Design notebook: a 63-residue minibinder against a YbjN domain-containing protein

The target is a YbjN domain-containing protein from Hahella; the chain used here may be a single domain of it. Residues are numbered along each chain as shown.

Target sequence: MPHIQFINSDSLLKWLKDLEVDHYLCGQCQGVHIADLQSQEGVLESRVFLEQECLIFTTEVELRASALLNLVAELPRLNGAYANIKTFADLADDGAPRVIMCDTLWVSAGVTKEQLGVFLRNALEAKQDILRECLDCGFIATADAGAPSAPMERALH
Starting binder sequence: ESYMARVLFYLGRELDPEELKELAKQAEEYLEEYERYGSGPFSPEDYEDIRAFVEYLKENYFN

Predicted complex (target, then binder):
Amino acid sequence: MPHIQFINSDSLLKWLKDLEVDHYLCGQCQGVHIADLQSQEGVLESRVFLEQECLIFTTEVELRASALLNLVAELPRLNGAYANIKTFADLADDGAPRVIMCDTLWVSAGVTKEQLGVFLRNALEAKQDILRECLDCGFIATADAGAPSAPMERALH
Amino acid sequence: ESYMARVLFYLGRELDPEELKELAKQAEEYLEEYERYGSGPFSPEDYEDIRAFVEYLKENYFN
Repeated sequence: MPHIQFINSDSLLKWLKDLEVDHYLCGQCQGVHIADLQSQEGVLESRVFLEQECLIFTTEVELRASALLNLVAELPRLNGAYANIKTFADLADDGAPRVIMCDTLWVSAGVTKEQLGVFLRNALEAKQDILRECLDCGFIATADAGAPSAPMERALH
Repeated sequence: ESYMARVLFYLGRELDPEELKELAKQAEEYLEEYERYGSGPFSPEDYEDIRAFVEYLKENYFN
């Protein structure tokens, strides 16, 4: 049987290393940064937070403000299609809006390293697919700075 | 306050007038689809918020 443990900060870091998940600590926040998505355009942060009862894997992506209504129109479909990922818009008072992609692993009854690995792999895969859809539709803030026309999503559905 | 109301308030504050014209066109397309087919990606309450927002934009920006 897999070895069930009550995870803490030290075992989380050890397990991420053993699972060969690229990660780092920035020293400025409580999260463990996950490198896998950070090379993709528009990704601001990708972090795992250890809370008392769960691990929360949150990835934050910068939206073009002009695409926000179109993104919100897609949220019911995205949340249905990627059932493990809670996807929502976060509105900043002093910056561009973000889409947040979040998954939670409940660990208060114990967890195995294998369960952590499956959790991270499945969440990363779904987040990559969601991000690809958003990039294809022109929702994501990119370095080219232009305000593109609204995506032609109806033509593709 | 509802999620859609927060979204629309944010957009009214952050977008320039030309972007607001384009947003109004997008919003009108969603409203027309809902009126024609009785369905769409938003709740009935969200459509009422969107309708009120489009009226606000027309009164204040488009004459």

The site combined a target helix, running from Ala65 to Pro76, with Ala89 on a neighboring strand and the loop from Leu91 to Pro97. Much of it was greasy (Leu68, Leu69, Val72, Ala73, Leu91, Pro97), with polar Ser66 and Asn70 among the helix residues and exposed backbone at Gly95. The starting binder met it with Tyr3, Met4, Val7, Tyr10 and Leu11 from its first helix, Leu15 from the following loop, Leu23 and Tyr30 from its second helix, and Pro41 and Phe42 from a later loop. Structures and binding changes alike were computed by a prediction model; nothing was measured in the lab. Each design altered the current lead, which at first was the starting binder.

1. The mutations were Arg13 to Tyr, Glu14 to Leu and Phe42 to Tyr. In the binder, Arg13 only grazed the target's Ala92 and Asp93, Glu14 had no lasting contact, and Phe42 sat against the target's Leu69, Val72 and Ala73. Making these changes was predicted to send binding down by a wide margin, so the current lead stayed. Leu14 reached the target's Ala65, and Tyr42 gained a hydrogen bond to the backbone of Leu69 but lost Val72. Elsewhere, Leu15 lost both its contacts, and Tyr3 its hydrogen bond to Ala89. The added polarity of Tyr42 may have suited this greasy patch poorly, though three mutations came together.

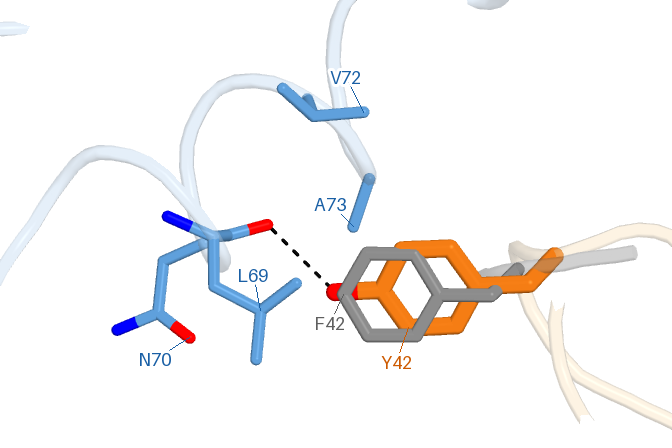
Close-up of Phe42 to Tyr, with the old side chain gray, the new one orange and target residues Leu69, Asn70, Val72 and Ala73 blue. The close-ups each come from a single predicted structure, whose polar contacts are dashed; only those that persist from model to model count as bonds in the text.

2. Here Leu15 became Tyr, Gln26 became Gly and Ala27 became Ser. Binder Leu15 had rested on the target's Ala65 and Ser66; Gln26 lightly touched Ser66 and Asn70, and Ala27 lightly touched Leu69. With all three applied, binding was presumably much reduced, and the current lead was kept. The model settled on no reliable placement, so the new contacts could not be read. One possible factor was the bulk of Tyr15 beside two small target residues.

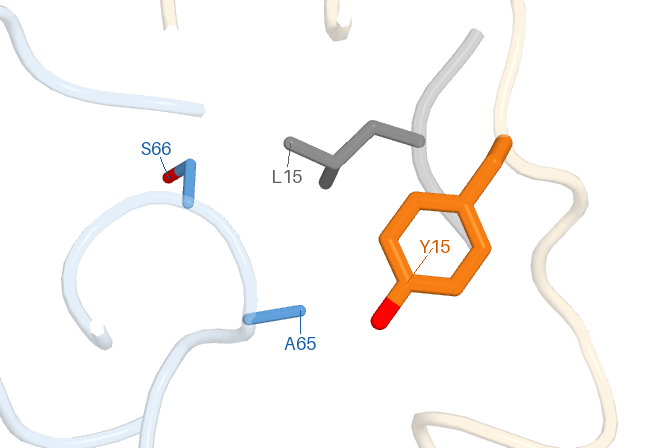
Close-up of Leu15 to Tyr, laid onto the earlier design's pose, with target residues Ala65 and Ser66.

3. The mutations were Ala27 to Ile, Pro41 to Leu and Phe42 to Val. Ala27 had made slight contact with the target's Leu69, Pro41 had covered Ala73, and Phe42 had lain on Leu69, Val72 and Ala73. Judged against the current lead, this variant's predicted hold on the target was far looser, and it was dropped. Its placement was too uncertain to show what replaced those contacts. Val42 is smaller than Phe and has no ring, which may have left the greasy patch less well covered.

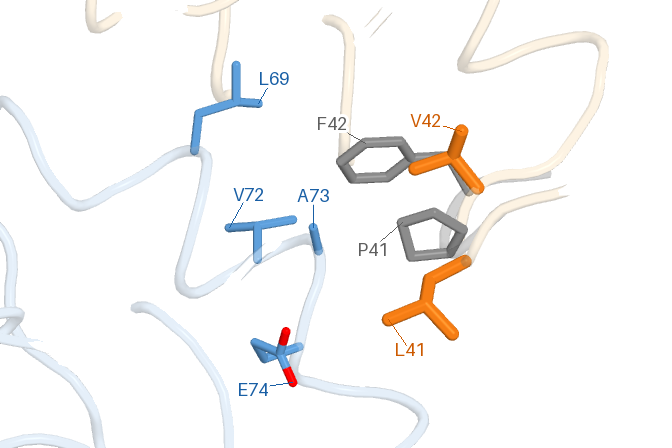
Close-up of Pro41 to Leu and Phe42 to Val, with target residues Leu69, Val72, Ala73 and Glu74.

4. Tyr10 was changed to Gln, Leu15 to Asn and Glu33 to Ala. Binder Tyr10 had packed on the target's Leu68, Leu91 and Pro97 and hydrogen-bonded to the backbone of Gly95; Leu15 had covered Ala65 and Ser66, while Glu33 only brushed Arg154. The variant's predicted binding ran level with the current lead, which was retained. The binder shifted. Gln10 kept only Leu91, but Asn15 held Ala65 and bonded to the Gly95 backbone, and Leu11 picked up Leu91 and Pro97. These gains may have offset what Tyr10 gave up.

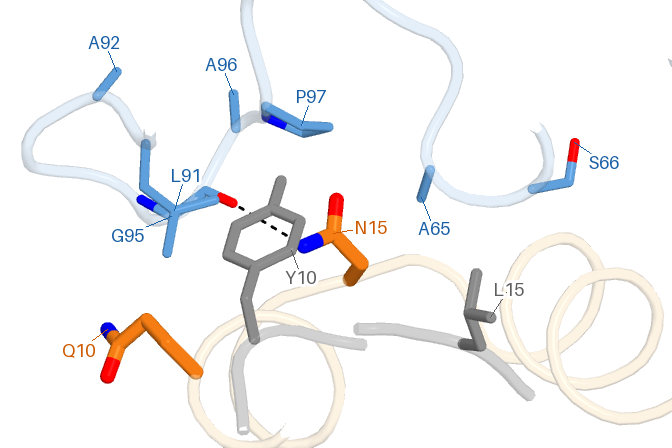
Close-up of Tyr10 to Gln and Leu15 to Asn, with target residues Ala65, Ser66, Leu91, Ala92, Gly95, Ala96 and Pro97.

5. The mutations were Tyr10 to Thr, Glu29 to Gly and Lys58 to Tyr. Tyr10 had the contacts described in design 4; Glu29 and Lys58 had no lasting contact with the target. With these changes, the binder's predicted hold was essentially unchanged, and the current lead stood. Thr10 still touched the target's Leu68 and Pro97 but lost Leu91 and the bond to Gly95. Binder Tyr3 now reached Leu91, and Arg13 hydrogen-bonded to the backbones of Ala92 and Gly95, which may have made up the difference.

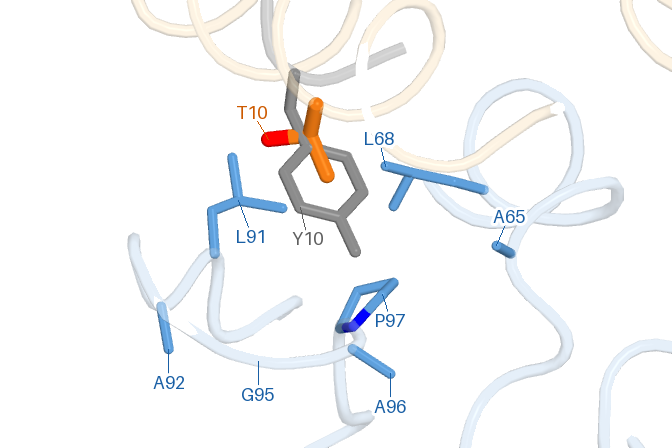
Close-up of Tyr10 to Thr, with target residues Ala65, Leu68, Leu91, Ala92, Gly95, Ala96 and Pro97.

6. Tyr3 became Phe, Tyr10 became Val and Leu11 became Gln. Tyr3 had packed on the target's Val72 and Ala89 with a hydrogen bond to the Ala89 backbone, Tyr10 had spanned Leu68, Leu91 and Pro97, and Leu11 had pressed on Leu68. Binding was predicted to go down sharply, and the current lead was unchanged. No dependable interface emerged to examine. Polar Gln11 facing greasy Leu68 was one plausible cost, but the mutations were not separated.

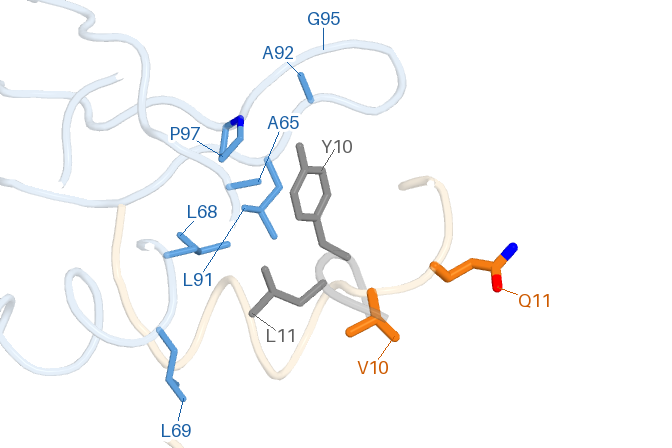
Close-up of Tyr10 to Val and Leu11 to Gln, laid onto the earlier design's pose, with target residues Ala65, Leu68, Leu69, Leu91, Ala92, Gly95 and Pro97.

7. The mutations were Arg6 to Ser, Tyr10 to Asp and Phe42 to Ile. Binder Arg6 had skimmed the target's Leu91; Tyr10 and Phe42 had covered the greasy loop and helix surfaces already described. With all three in place, binding was presumably greatly reduced, and the variant was set aside. The model could not place it with confidence. A negative charge at position 10, facing Leu68, Leu91 and Pro97, probably fitted badly, although Ile42 may have contributed.

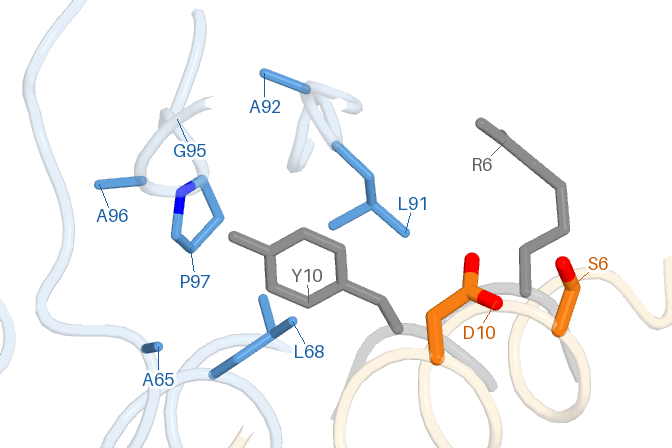
Close-up of Tyr10 to Asp and Arg6 to Ser, laid onto the earlier design's pose, with target residues Ala65, Leu68, Leu91, Ala92, Gly95, Ala96 and Pro97.

8. Tyr3 was changed to Trp, Glu19 to Leu and Phe42 to Leu. Tyr3 had sat on the target's Val72 and Ala89, Glu19 had lightly met Ser66, and Phe42 had packed on Leu69, Val72 and Ala73. Against the current lead, the variant's hold was predicted to be much looser, so nothing was carried forward. Its interface was left unresolved. Trp3 is larger than Tyr and Leu42 lacks a ring; either may have disturbed the fit.

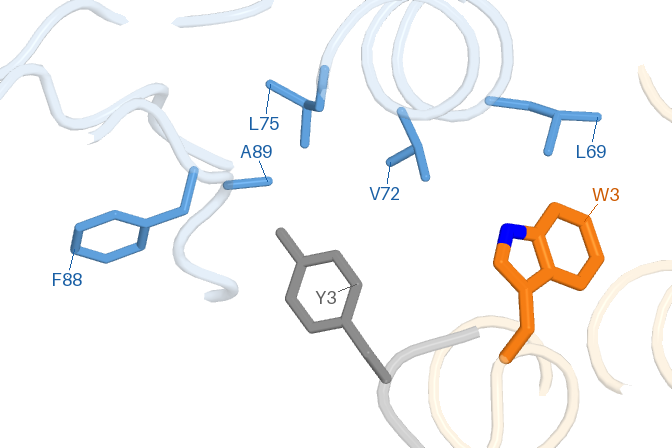
Close-up of Tyr3 to Trp, laid onto the earlier design's pose, with target residues Leu69, Val72, Leu75, Phe88 and Ala89.

9. The mutations were Met4 to Val, Glu19 to His and Gln26 to Leu. Binder Met4 had packed on the target's Leu69, while Glu19 touched Ser66 and Gln26 touched Ser66 and Asn70, all lightly. The variant was predicted to bind far less well than the current lead, which remained in place. Again there was no trustworthy arrangement to inspect. Greasy Leu26 beside polar Ser66 and Asn70 may have been a poor match.

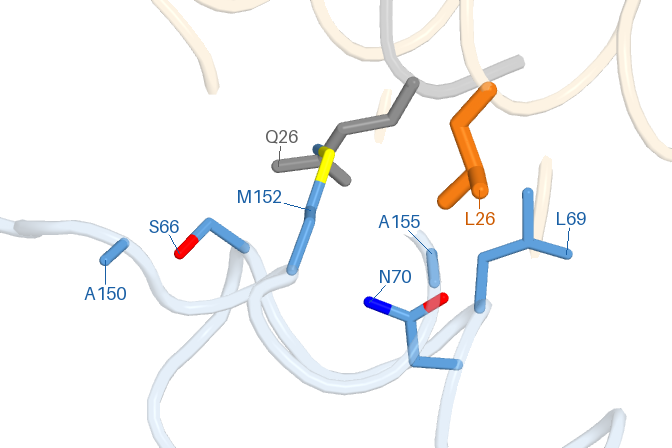
Close-up of Gln26 to Leu, with target residues Ser66, Leu69, Asn70, Ala150, Met152 and Ala155.

10. Tyr10 became Phe, Leu11 became Met and Leu15 became Gln. These binder residues had covered the target's Leu68, Leu91 and Pro97, then Leu68, then Ala65 and Ser66. With the mutations, the binder's hold was predicted to loosen greatly, and the current lead was kept. The binder had moved: Phe10 lay on Phe88 and its backbone bonded to Lys86, Met11 met Cys102, and Gln15 met Leu75. Losing the Tyr10 bond to Gly95 was not a sufficient explanation, since designs 4 and 5 lost it and held level. The contacts did not show which mutation caused the move.

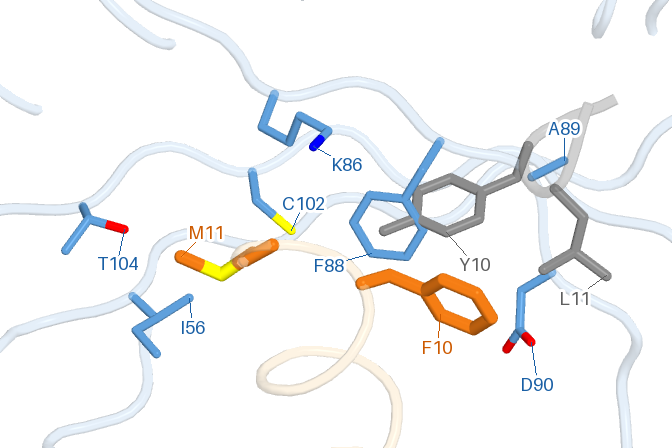
Close-up of Tyr10 to Phe and Leu11 to Met, with the old binder laid onto the new pose and target residues Ile56, Lys86, Phe88, Ala89, Asp90, Cys102 and Thr104.

11. The mutations were Glu14 to Met, Leu23 to Val and Gln26 to Asp. Glu14 had no lasting contact, Leu23 had packed on the target's Leu69, and Gln26 had brushed Ser66 and Asn70. Making these changes was predicted to send binding up, and the variant became the current lead, carrying all three forward. Met14 grazed Asp93 and Gly95, Val23 moved onto Ser66, and Asp26 hydrogen-bonded to Asn70. That polar pairing was a likely contributor, though its share could not be isolated.

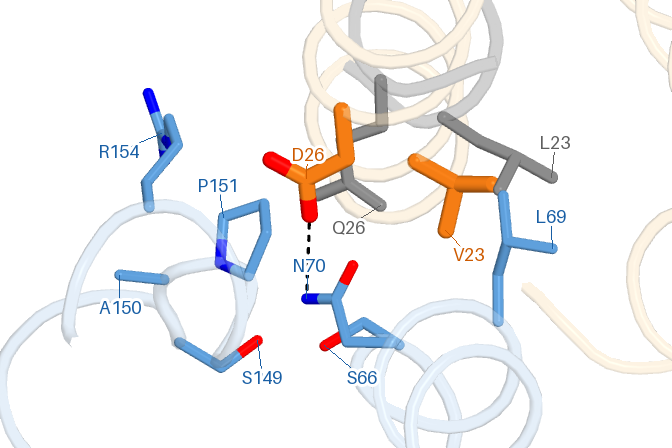
Close-up of Gln26 to Asp and Leu23 to Val, with target residues Ser66, Leu69, Asn70, Ser149, Ala150, Pro151 and Arg154.

12. Met14 was changed to Val, Glu29 to Gly and Tyr30 to Phe. Met14 had grazed the target's Asp93 and Gly95, Glu29 had grazed Pro151, and Tyr30 had packed on Leu69 and Ala73 with a hydrogen bond to Asn70. Binding was presumably maintained, and the current lead stayed. Phe30 lost the bond but still covered Leu69, Asn70 and Ala73. Keeping the aromatic ring may have been enough.

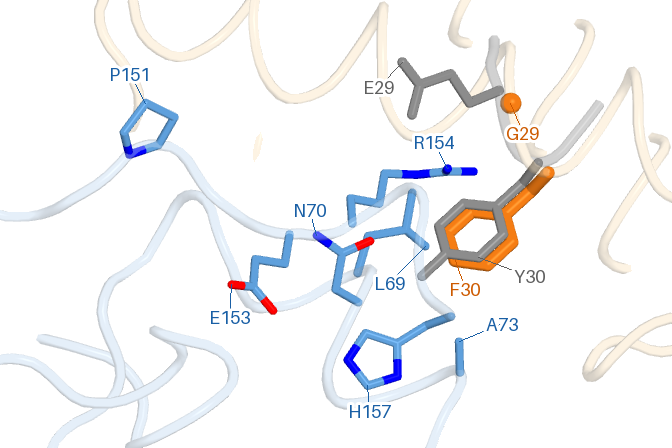
Close-up of Tyr30 to Phe and Glu29 to Gly, with target residues Leu69, Asn70, Ala73, Pro151, Glu153, Arg154 and His157.

13. The mutations were Asp26 to Gln, Glu29 to Gly and Glu33 to His. Asp26 had bonded to the target's Asn70, Glu29 had skimmed Pro151, and Glu33 had no steady partner. Against the current lead, the predicted hold was neither firmer nor looser, and no mutation was kept. Gln26 now hydrogen-bonded to the backbones of Ser66 and Pro148 and packed on Asn70 and Ser149, while His33 packed on Leu156. Why these added contacts brought no predicted gain was not evident.

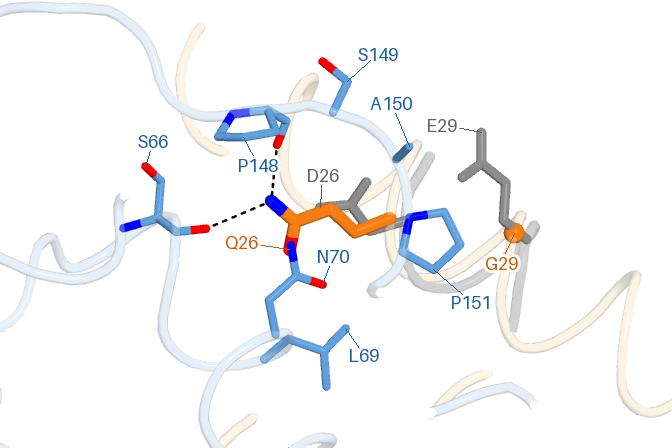
Close-up of Asp26 to Gln and Glu29 to Gly, with target residues Ser66, Leu69, Asn70, Pro148, Ser149, Ala150 and Pro151.

14. Glu19 became Tyr, Glu29 became Phe and Phe42 became Met. The two acids had made only light contact, with the target's Ser66 and Pro151 respectively; Phe42 had held Leu69, Val72 and Ala73. The variant was predicted to fall far short of the current lead, which was retained. Its contacts could not be established. Met42 is greasy but has no ring, a possible reason for the fall alongside the two new bulky aromatics.

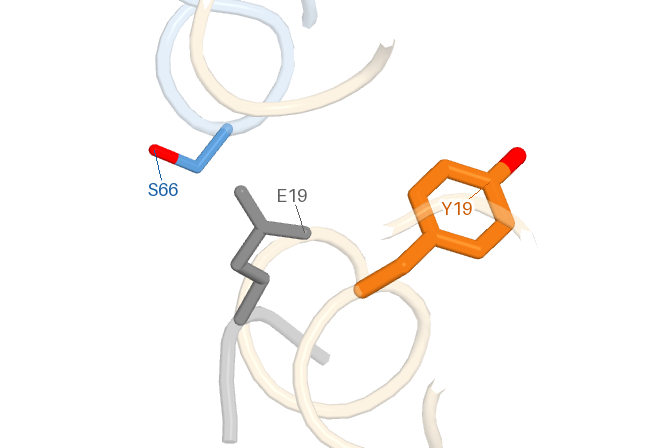
Close-up of Glu19 to Tyr, laid onto the earlier design's pose, with target residue Ser66.

15. The mutations were Glu19 to Gln, Glu22 to Gln and Tyr30 to Val. Glu19 had grazed the target's Ser66; Glu22 had hydrogen-bonded to Ser66 and to the Ser149 backbone and packed on Pro148; Tyr30 had covered Leu69 and Ala73 and bonded to Asn70. With these changes, the binder's hold was predicted to loosen greatly, and the current lead stood. Gln19 and Gln22 found no lasting contact, and Val30 only grazed Asn70. The smaller, ringless Val30 and the lost charge of Glu22 may both have mattered.

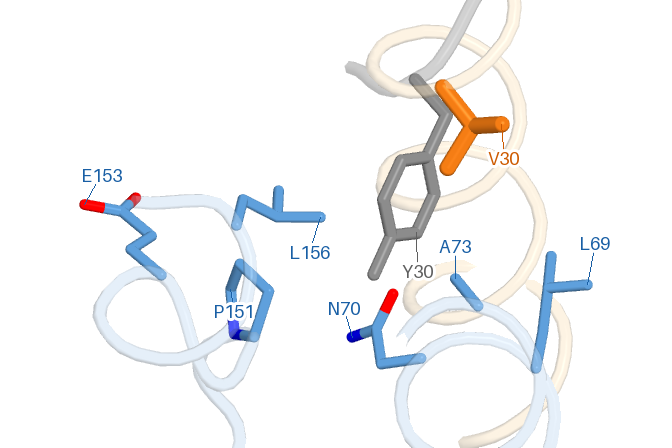
Close-up of Tyr30 to Val, with target residues Leu69, Asn70, Ala73, Pro151, Glu153 and Leu156.

16. Tyr3 was changed to Phe, Glu33 to Tyr and Pro44 to Ala. In the current lead, Tyr3 packed on the target's Val72, while Glu33 and Pro44 had no lasting contact. Binding was predicted to go up, and the variant became the new lead with all three mutations. Phe3 lay on Val72, Ala89 and Leu91, whereas Tyr33 and Ala44 still made no steady contact. The less polar ring of Phe3 probably suited this greasy surface, although the other two changes could not be excluded.

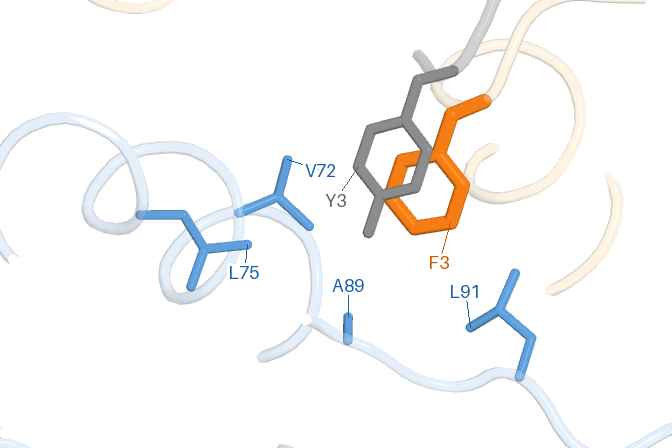
Close-up of Tyr3 to Phe, with target residues Val72, Leu75, Ala89 and Leu91.

The best design overall was design 16, which was predicted to bind far better than the starting binder. It differed by Phe3, Met14, Val23, Asp26, Tyr33 and Ala44.

Final binder sequence: ESFMARVLFYLGRMLDPEELKEVAKDAEEYLEYYERYGSGPFSAEDYEDIRAFVEYLKENYFN

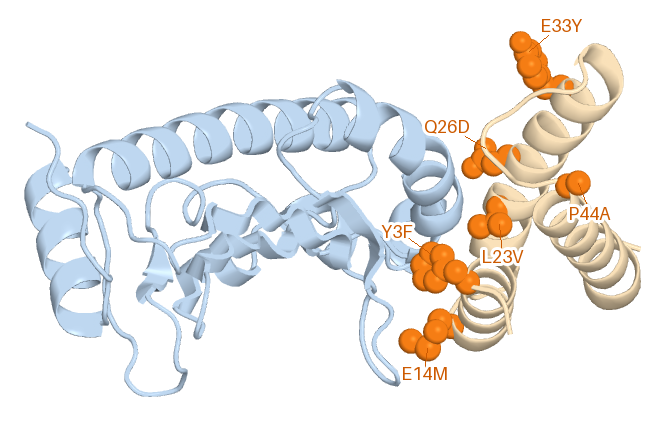
The whole final complex, with the target pale blue, the binder pale orange and the side chains that differ from the start shown as orange spheres.

What the predictions favored was a greasy face with a few well-placed polar groups. On the binder, Phe3, Met4, Val7 and Leu11 covered the target's Val72, Leu69 and Leu68, with Phe3 also reaching Ala89 and Leu91. Both replacements of Leu11, Gln and Met, came in designs that fell sharply. Phe42 looked most worth keeping: Tyr, Val, Ile, Leu and Met all appeared in large predicted losses, which suggests a side chain both greasy and aromatic, though never tested alone. Position 30 seemed to want an aromatic ring, since Phe held level while Val came with a large loss.

Polar groups belonged near Ser66 and Asn70. Asp26 bonded to Asn70, Gln26 was also tolerated there, and Glu22 paired with Ser66 and Arg64 in the final design. Position 10 was more forgiving: Tyr was retained and Gln and Thr held level, but Asp, Val and Phe came in poor combinations. At position 15, Leu was kept and Asn was tolerated. The things to avoid, on this evidence, are charge against the Leu68, Leu91 and Pro97 surface, loss of the ring at positions 30 and 42, and casual replacement of Glu19, whose four substitutes all accompanied large predicted losses. Because mutations came in threes, these remain leanings to be tested singly.